The target is a DUF4376 domain-containing protein from Rhodospirillales, and the sequence used here may be just one domain of it.

Target sequence: MPTITKIAKLTSPLRQIRFEAERRITKGIFVNGSPFRCDEVSSQRVGEIVQAFADELIDEDGVRFATAAGVLMTLTSEAQARLIFDAMRHYRQACLAVSAQLQTDPPTVISDDAHWPVPESVTV

The design to be edited is a helical minibinder of 64 residues.

Starting binder: MPSRHESLFDRLEKRYERVLRRDPSEARRLLDRIIQIFVQLGLSPEEVRRMFRPRMKRYLANNR

Folding the sequences together gives this model.
Amino acid sequence: MPTITKIAKLTSPLRQIRFEAERRITKGIFVNGSPFRCDEVSSQRVGEIVQAFADELIDEDGVRFATAAGVLMTLTSEAQARLIFDAMRHYRQACLAVSAQLQTDPPTVISDDAHWPVPESVTV
Amino acid sequence: MPSRHESLFDRLEKRYERVLRRDPSEARRLLDRIIQIFVQLGLSPEEVRRMFRPRMKRYLANNR
């Protein structure tokens, strides 16, 4: 039975670079010290929270959400939600930009942290 | 809130909730239309938003 490592060796360098970017995006950033995924679903959910604040559909009690580690937090303002949302988008865009750059000249060690953005940290 | 419109409010709240679970962007557009309907009936946009906040909060709390 082939292992995950053997399957990865059969993948082209370009596909390996794209997989690495998505792995880092999924590990995400830090919100109040807890890992927070920046994948498309997570980004859409936080964007929906920002919009709900902007539409005045959230009262002063706020809205609860959870990090990837299951840490519960409460957002009470659009500014807090937007701070998280903007950091998620910035990190995701940075990873995708690095992915595009590396695909033009693939490095030997794709997973070297030196190629990739440092995850942001947001305190709310 | 005028009691003569409670059936309309109930139907529109249920429609909003159904759409919200499937397509939040479409639900936002639906809410804009609902606000216009109730403004024509004499409510302020804030009064309408207050009616729909519990639905949005439940959605955000339960959004997978």
């Amino acid at each position: 039975m082939p292992t995950i490592t053997k399957i990865a060796k059969l993948t082209s360098p370009l596909r390996q670079i794209r997989f690495e970017a998505e792995r880092r995006i999924t590990k995400g950033i830090f919100v109040n010290g807890s890992p927070f995924r920046c994948d498309e679903v997570s980004s859409q959910r936080v964007g929906e929270i920002v919009q709900a604040f902007a539409d005045e559909l959230i009262d002063e009690d706020g809205v609860r959400f959870a990090t990837a580690a299951g840490v519960l937090m409460t957002l009470t303002s659009e500014a807090q939600a937007r701070l998280i949302f903007d950091a998620m988008r910035h990190y995701r865009q940075a990873c995708l930009a690095v992915s595009a750059q590396l695909q033009t000249d693939p490095p030997t060690v794709i997973s070297d942290d030196a190629h990739w953005p440092v995850p942001e940290s947001v305190t709310v | 809130m005028p009691s003569r419109h409670e059936s309309l409010f109930d139907r529109l709240e249920k429609r909003y909730e159904r759409v919200l679970r499937r397509d939040p962007s479409e639900a936002r557009r639906l809410l804009d239309r609902i606000i216009q309907i109730f403004v024509q009936l004499g409510l302020s946009p804030e009064e309408v938003r207050r009616m729909f906040r519990p639905r949005m909060k439940r959605y955000l709390a339960n959004n997978r």

The site takes in a target helix carrying Glu48, Ile49, Gln51, Ala52 and Asp55, the loop after it with Glu56, Leu57, Ile58, Asp59 and Asp61, and a strand bearing Val63. It mixes acidic and hydrophobic side chains, and the starting binder meets it with its second and third helices. All structures and binding outcomes here are computed, not measured.

Every edit is to the binder. Each mutant is built from and compared with the reference, meaning the best design so far, which at first is the starting binder.

Do Arg28 to His and Leu31 to Pro improve, impair or maintain binding?

Prediction: They likely impair it severely. In the reference, Arg28 forms a salt bridge with target Asp55 and rests against target Gln51, while Leu31 touches target Leu57. The mutant has no reliable pose, so any explanation is an inference. Histidine is shorter and mostly uncharged, and proline, which lacks a backbone NH, may disrupt the second helix.

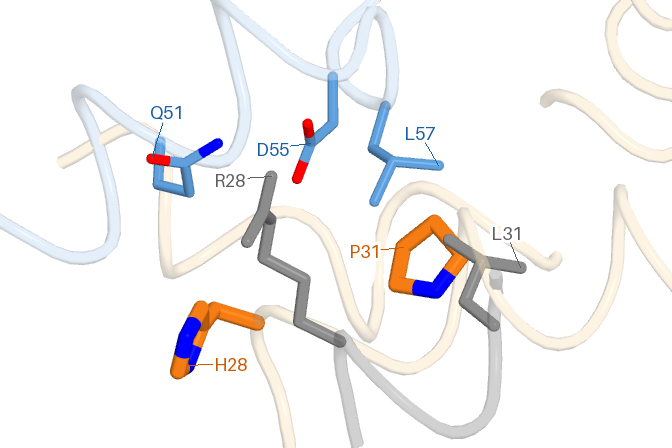
Arg28 to His and Leu31 to Pro overlaid on the reference pose near target Gln51, Asp55 and Leu57, with old side chains gray, new ones orange and target residues blue. Each close-up shows one of several predicted models, with close polar atoms joined by dashes; the discussion ignores those that don't recur across predictions.

On a budget that covers only improved binders, does Lys57 to Leu with Tyr59 to Lys qualify?

Prediction: It doesn't; binding drops sharply. Binder Lys57 pairs with target Asp59, and Tyr59 both lies against target Glu48 and hydrogen bonds to it. The mutant cannot be placed with confidence. Leucine cannot form a salt bridge, and lysine, though attracted to glutamate, lacks tyrosine's broad ring.

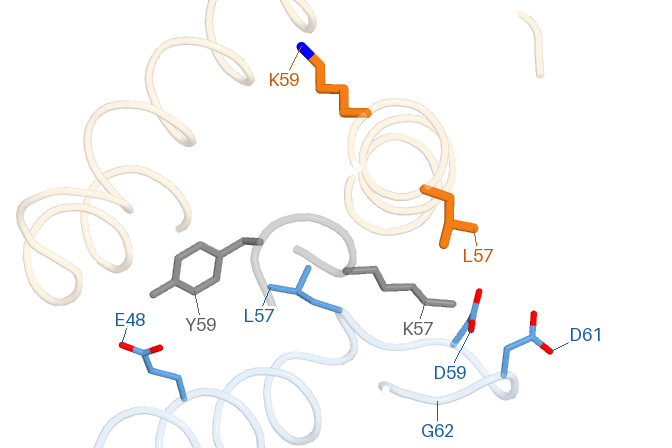
Lys57 to Leu and Tyr59 to Lys overlaid on the reference pose near target Glu48, Asp59 and Asp61.

Pro24 to Leu with Arg28 to Lys: keep or toss?

Prediction: Toss; binding worsens. Binder Pro24 sits against target Glu48, and the mutant's own contacts are uncertain. Lysine preserves the charge at position 28 but has less reach and fewer hydrogen bond donors than arginine, which may matter for target Asp55.

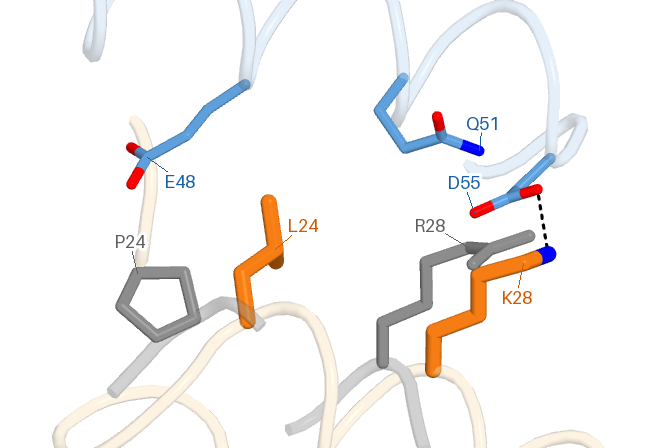
Pro24 to Leu and Arg28 to Lys beside target Glu48, Gln51 and Asp55.

Suppose Pro24 to Ile and Arg53 to Glu were present. Would this be a poorer binder?

Prediction: Yes, a much poorer one. Besides the Pro24 contact with target Glu48, this alters Arg53, which hydrogen bonds to the backbone of target Glu56 and leans on target Leu57. No dependable pose emerges. Glutamate cannot donate that bond and brings negative charge to an acidic loop, though Ile24 may share the blame.

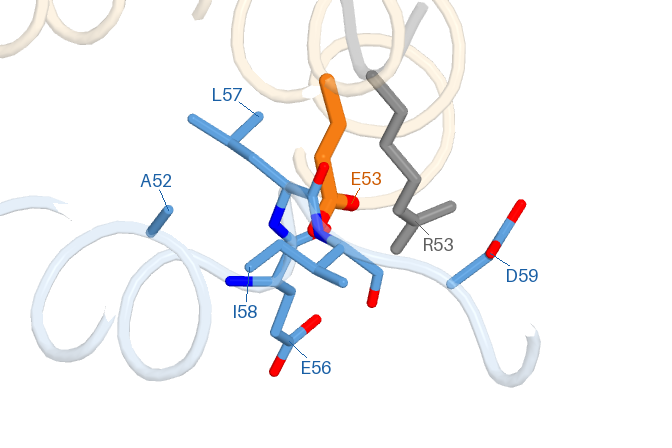
Arg53 to Glu overlaid on the reference pose near target Glu56, Leu57 and Asp59.

Is Tyr59 to Asn with Leu60 to Ile deleterious to binding?

Prediction: Yes, strongly deleterious. Binder Leu60 nestles among target Glu48, Ile49, Ile58 and Val63, a largely hydrophobic patch. The mutant's placement is unresolved. Isoleucine branches closer to the backbone and may fit the patch poorly, while asparagine offers target Glu48 much less surface than tyrosine.

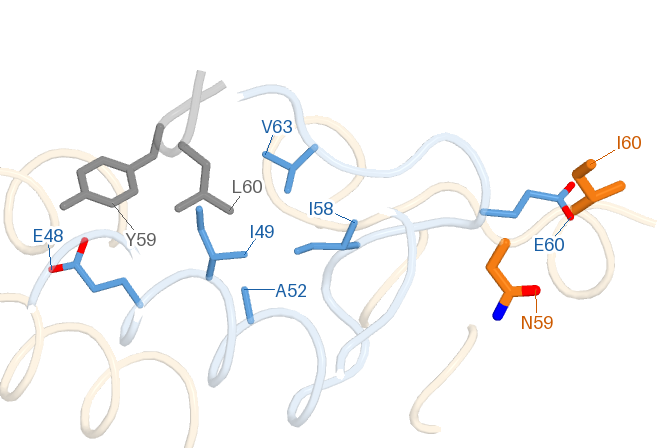
Tyr59 to Asn and Leu60 to Ile overlaid on the reference pose near target Glu48, Ile49, Ile58 and Val63.

Is binding improved, impaired or maintained by Pro24 to Leu with Arg49 to Lys?

Prediction: Likely improved. Leu24 rests on target Glu48, as proline did. Lys49 retains arginine's contact with target Leu57 and adds a salt bridge to target Glu56. That bridge is a plausible source of the gain, although neither edit is tested alone. Leu24 is evidently tolerated here, which casts suspicion on Lys28 in the earlier pairing. Both edits enter the reference.

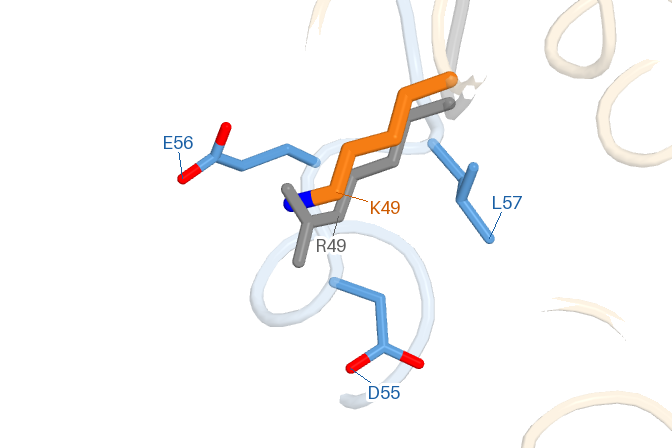
Arg49 to Lys beside target Asp55, Glu56 and Leu57.

If only better binders are worth making, does Leu60 to Ile with Arg64 to Lys make the cut?

Prediction: It doesn't; binding falls a long way. The binder's terminal Arg64 only grazes target Arg45, whereas Leu60 is central to the hydrophobic patch. The mutant finds no convincing pose. Ile60 has now appeared in two heavy losses, suggesting that shape matters here as well as hydrophobicity.

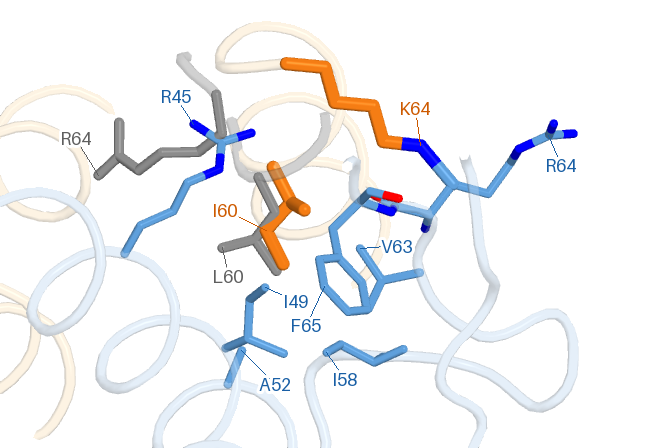
Leu60 to Ile and Arg64 to Lys beside target Arg45, Ile49, Ile58 and Val63.

Keep or toss Lys57 to Ser with Arg64 to Glu?

Prediction: Toss; binding is far weaker. In the current reference, Lys57 bridges to both Asp59 and Asp61 of the target, which a short, neutral serine cannot do. The new contacts are unknown, but both edits make the binder less positive, probably a handicap at this acidic site.

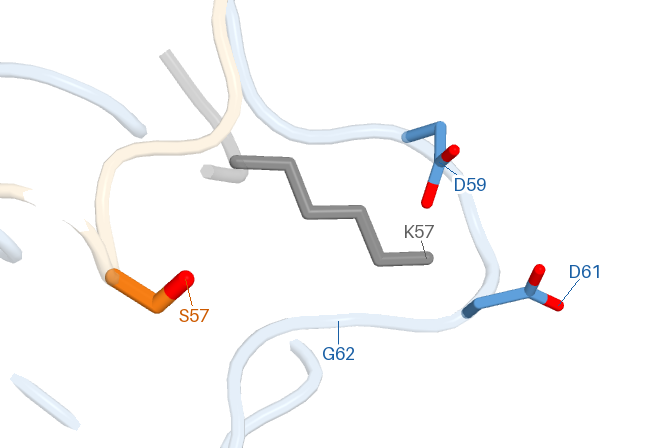
Lys57 to Ser overlaid on the reference pose near target Asp59, Asp61 and Gly62.

Would Tyr59 to Phe and Leu60 to Lys make this a poorer binder?

Prediction: Yes, far poorer. Phenylalanine lacks the hydroxyl that tyrosine offers target Glu48, and lysine would put a charge among target Ile49, Ile58 and Val63. Either could be costly, and there is no trustworthy pose to help separate them.

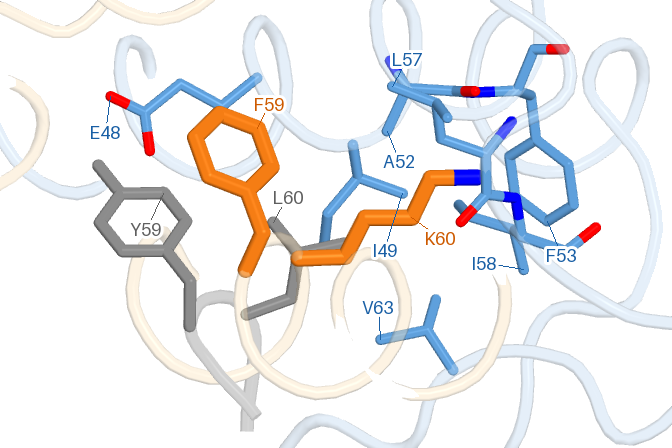
Tyr59 to Phe and Leu60 to Lys overlaid on the reference pose near target Glu48, Ile49, Ile58 and Val63.

Are Ala61 to Tyr and Arg64 to Tyr harmful to binding?

Prediction: Yes, they are harmful. Binder Ala61 has no stable contact, and its replacement only brushes the target's Arg64. Binder Tyr64 trades a faint contact with target Arg45 for equally faint ones with target Arg64, Phe65 and Ala66. The rings gain little, but these contacts do not really explain the decline.

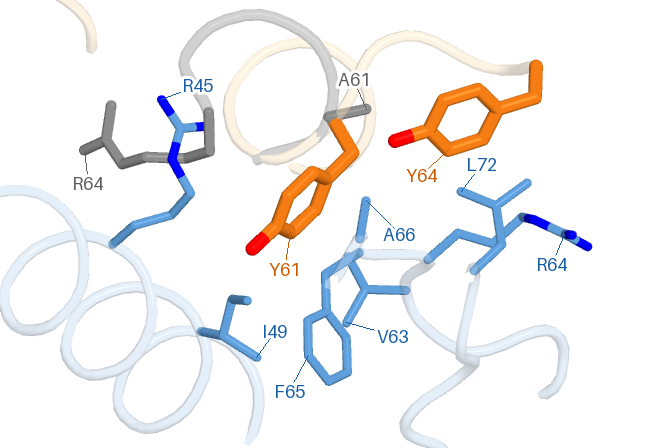
Ala61 to Tyr and Arg64 to Tyr near target Arg45, Arg64, Phe65 and Ala66, with the old binder overlaid on the new pose.

Should Arg53 to His with Met56 to Phe improve, impair or maintain binding?

Prediction: It likely impairs binding badly. Binder Arg53 holds the backbone of target Glu56 and lies along target Leu57 and Asp59, while Met56 fits against target Ala52 and Leu57. The mutant has no settled pose. Histidine may fall short of the loop, and a rigid ring may not fit where flexible methionine does.

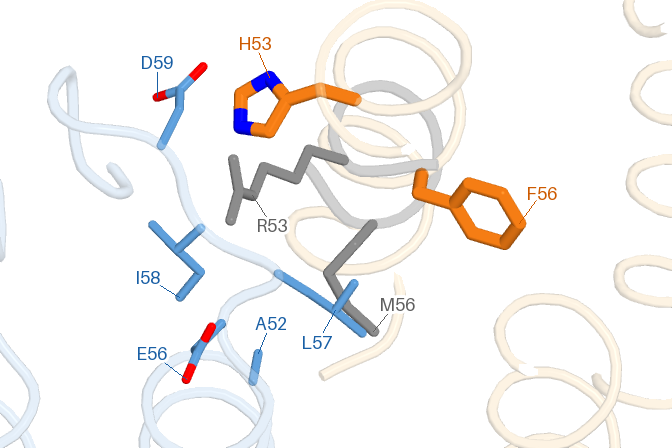
Arg53 to His and Met56 to Phe overlaid on the reference pose near target Ala52, Glu56, Leu57 and Asp59.

With funds only for improvements, does Leu60 to Phe with Ala61 to Leu qualify?

Prediction: It qualifies; binding rises substantially. Phe60 keeps the contacts with target Glu48, Ile49 and Val63, and exchanges target Ile58 for Ala52, which binder Met56 stops touching. Leu61 merely skims the target's Arg64. The first helix also joins in: binder Tyr16 meets target Leu57, and Leu20 rests on target Glu48 and makes a backbone hydrogen bond with target Gln44.

The larger ring may fill the patch better and seat the binder more fully, though Leu61 could contribute, perhaps by supporting the fold. Both edits are carried into the reference.

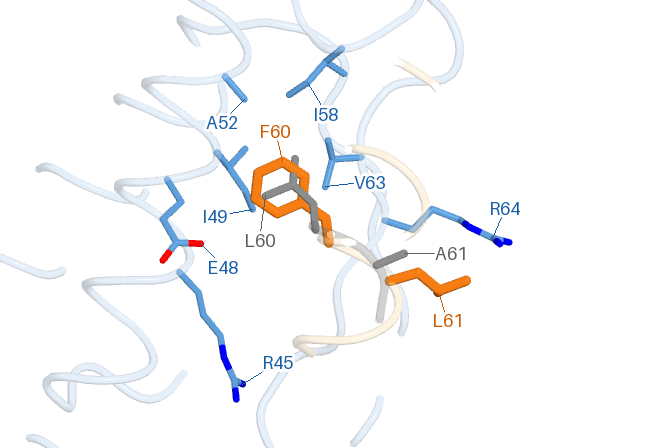
Leu60 to Phe and Ala61 to Leu beside target Glu48, Ile49, Ala52, Val63 and Arg64.

Arg18 to Lys with Arg28 to Ser: keep or toss?

Prediction: Toss; binding worsens greatly. Binder Arg18 has no lasting contact, but Arg28 still engages target Gln51 and Asp55. Serine has neither the length nor the charge to replace it. That is a reasonable suspect, although the mutant's pose is too uncertain to confirm it.

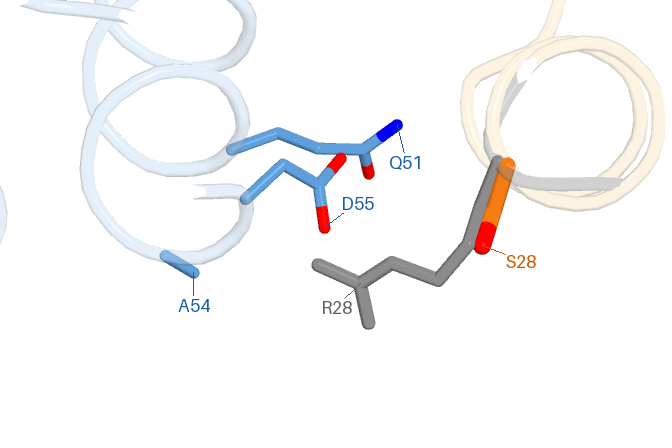
Arg28 to Ser overlaid on the reference pose near target Gln51, Ala54 and Asp55.

Suppose the binder carried Arg18 to Lys and Arg50 to Ala. Would it bind less well?

Prediction: Yes, much less well. Neither arginine touches the target consistently, and the mutant gives no firm pose, so contacts cannot explain this result. Overall charge or the binder's own fold may be involved. Since Lys18 is shared with the previous mutant, that loss cannot be pinned on Ser28 alone.

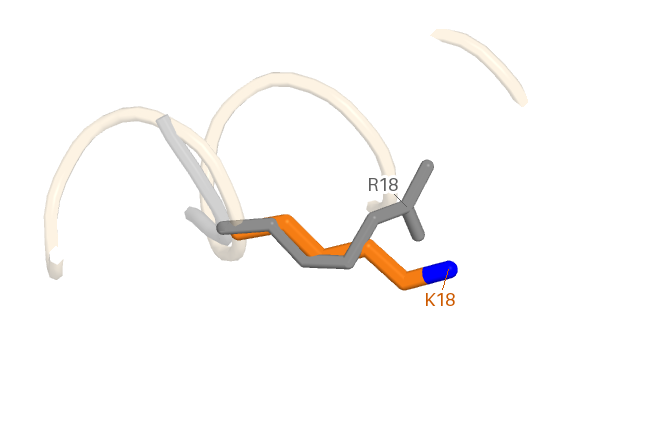
Arg18 to Lys overlaid on the reference pose, with no target residue close enough to draw.

Is Tyr16 to His with Leu31 to Arg detrimental to binding?

Prediction: Yes, highly detrimental. Binder Tyr16 and Leu31 both cover target Leu57, and Leu31 also touches target Asp55. The mutant's contacts cannot be established. Arginine might seem suited to the aspartate, but both replacements are more polar and probably make a poorer cover for the leucine.

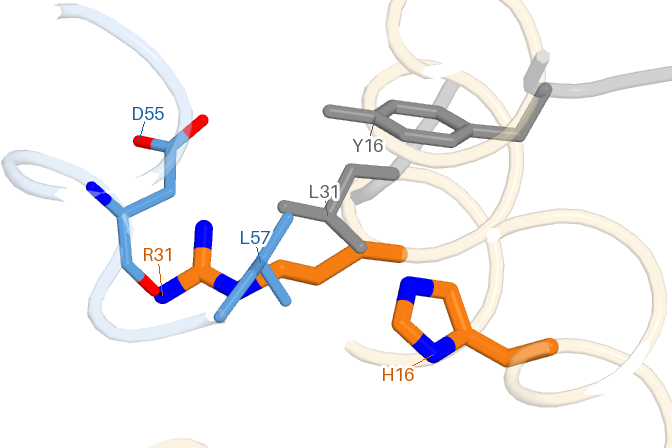
Tyr16 to His and Leu31 to Arg beside target Asp55 and Leu57.

Do Phe60 to Pro and Asn63 to Thr help binding, hurt it or leave it unchanged?

Prediction: They likely hurt it a great deal. Binder Asn63 makes only a glancing contact with target Arg45, while Phe60 occupies the hydrophobic patch. No credible pose is found. Proline removes the ring and may distort the third helix, making it the likelier cause.

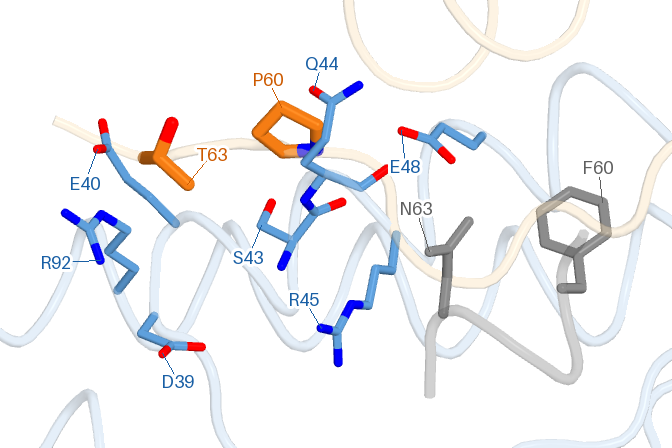
Phe60 to Pro and Asn63 to Thr overlaid on the reference pose near target Gln44, Arg45 and Glu48.

If the budget is reserved for gains in binding, does Tyr16 to Asp with Phe60 to Ser earn a place?

Prediction: It doesn't; binding goes down steeply. Two binder rings, one on target Leu57 and one among target Ile49, Ala52 and Val63, give way to small polar groups. The pose is undetermined, but both surfaces presumably lose their cover, and aspartate adds an unwelcome negative charge.

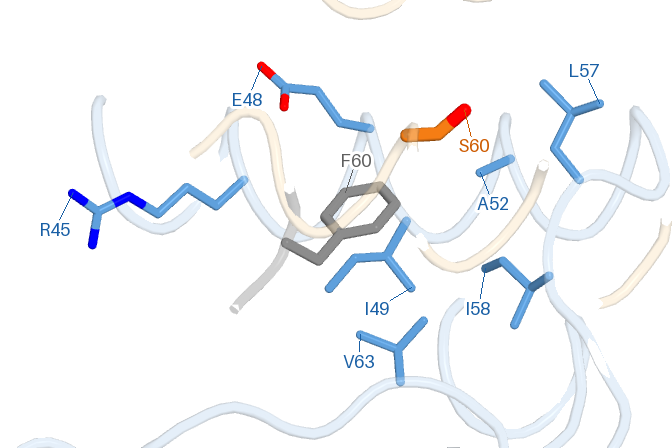
Phe60 to Ser overlaid on the reference pose near target Glu48, Ile49, Ala52 and Val63.

For binding, is Tyr16 to Phe with Lys57 to Ser one to keep or toss?

Prediction: Toss; binding suffers heavily. The binder adopts a different pose, in which Phe16 loses tyrosine's contact with target Leu57 and gains no steady substitute. Ser57 only skirts target Asp59, Asp61, Gly62 and Arg64, and the salt bridges are gone. Every mutant lacking Lys57 has scored poorly, which suggests its charge matters, though it is never changed alone.

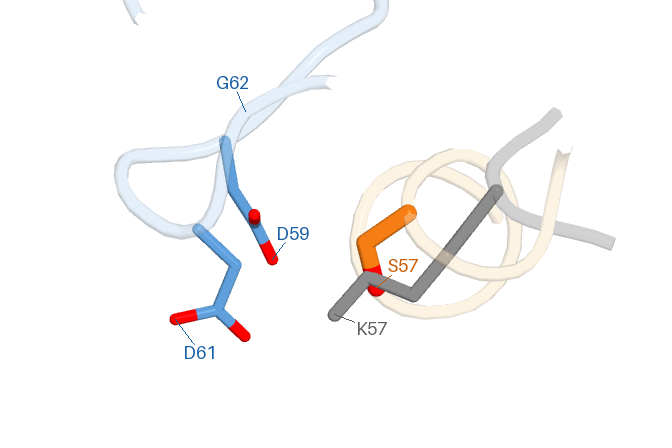
Lys57 to Ser beside target Asp59, Asp61 and Gly62.

With Arg21 to Tyr and Met56 to Gln in place, would the binder be poorer?

Prediction: Yes, poorer by a wide margin. Binder Arg21 has a backbone hydrogen bond with target Gln44, which a side chain swap need not break, and Met56 touches target Leu57. The mutant cannot be reliably positioned. Glutamine is near methionine in size but polar, so it may suit the leucine less well.

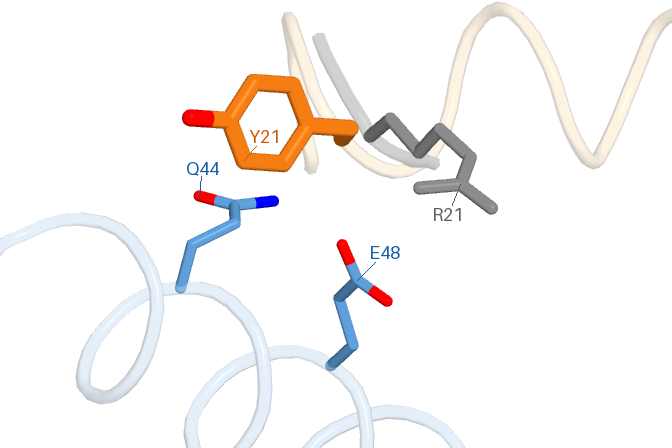
Arg21 to Tyr overlaid on the reference pose near target Gln44 and Glu48.

The best design overall carries Pro24 to Leu, Arg49 to Lys, Leu60 to Phe and Ala61 to Leu. It is predicted to bind far better than the starting binder, and its interface is modelled with confidence.

Final binder: MPSRHESLFDRLEKRYERVLRRDLSEARRLLDRIIQIFVQLGLSPEEVKRMFRPRMKRYFLNNR

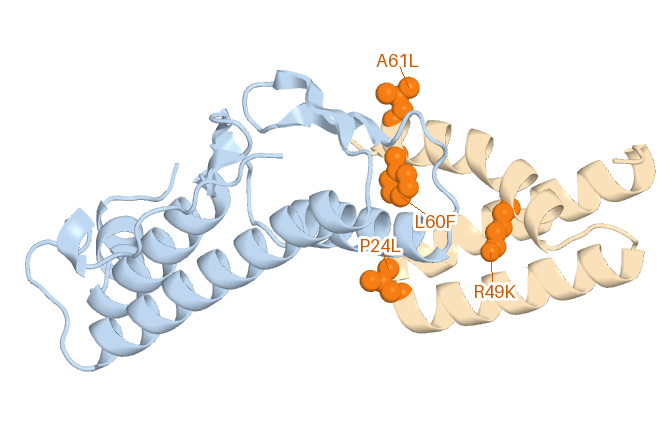
The final complex, with the target pale blue, the binder pale orange and side chains that differ from the start as orange spheres.

So what does this target want? Because the edits come in pairs, preferences at single positions remain inferences. The predictions favor a large hydrophobic side chain at binder position 60, with phenylalanine, accompanied by Leu61, doing best against target Ile49, Ala52 and Val63. They also favor covering target Leu57 with binder Tyr16, Leu31, Phe52 and Met56. Along the target helix, binder Tyr59 supplies a ring and a hydrogen bond for Glu48, Leu24 lies against Gly47, Glu48 and Gln51, and Leu20 and Arg21 make backbone hydrogen bonds with Gln44.

Around these contacts, the predictions favor long, positive binder side chains: Arg28 for target Asp55, Lys49 for target Glu56, Arg53 for the loop backbone, and Lys57 for target Asp59 and Asp61. They argue against shortening those side chains or removing their charge, placing polar groups on the hydrophobic surfaces, and introducing proline within the helices. Even similar-looking swaps, such as isoleucine at 60 or lysine at 28, appear only in mutants predicted to bind worse.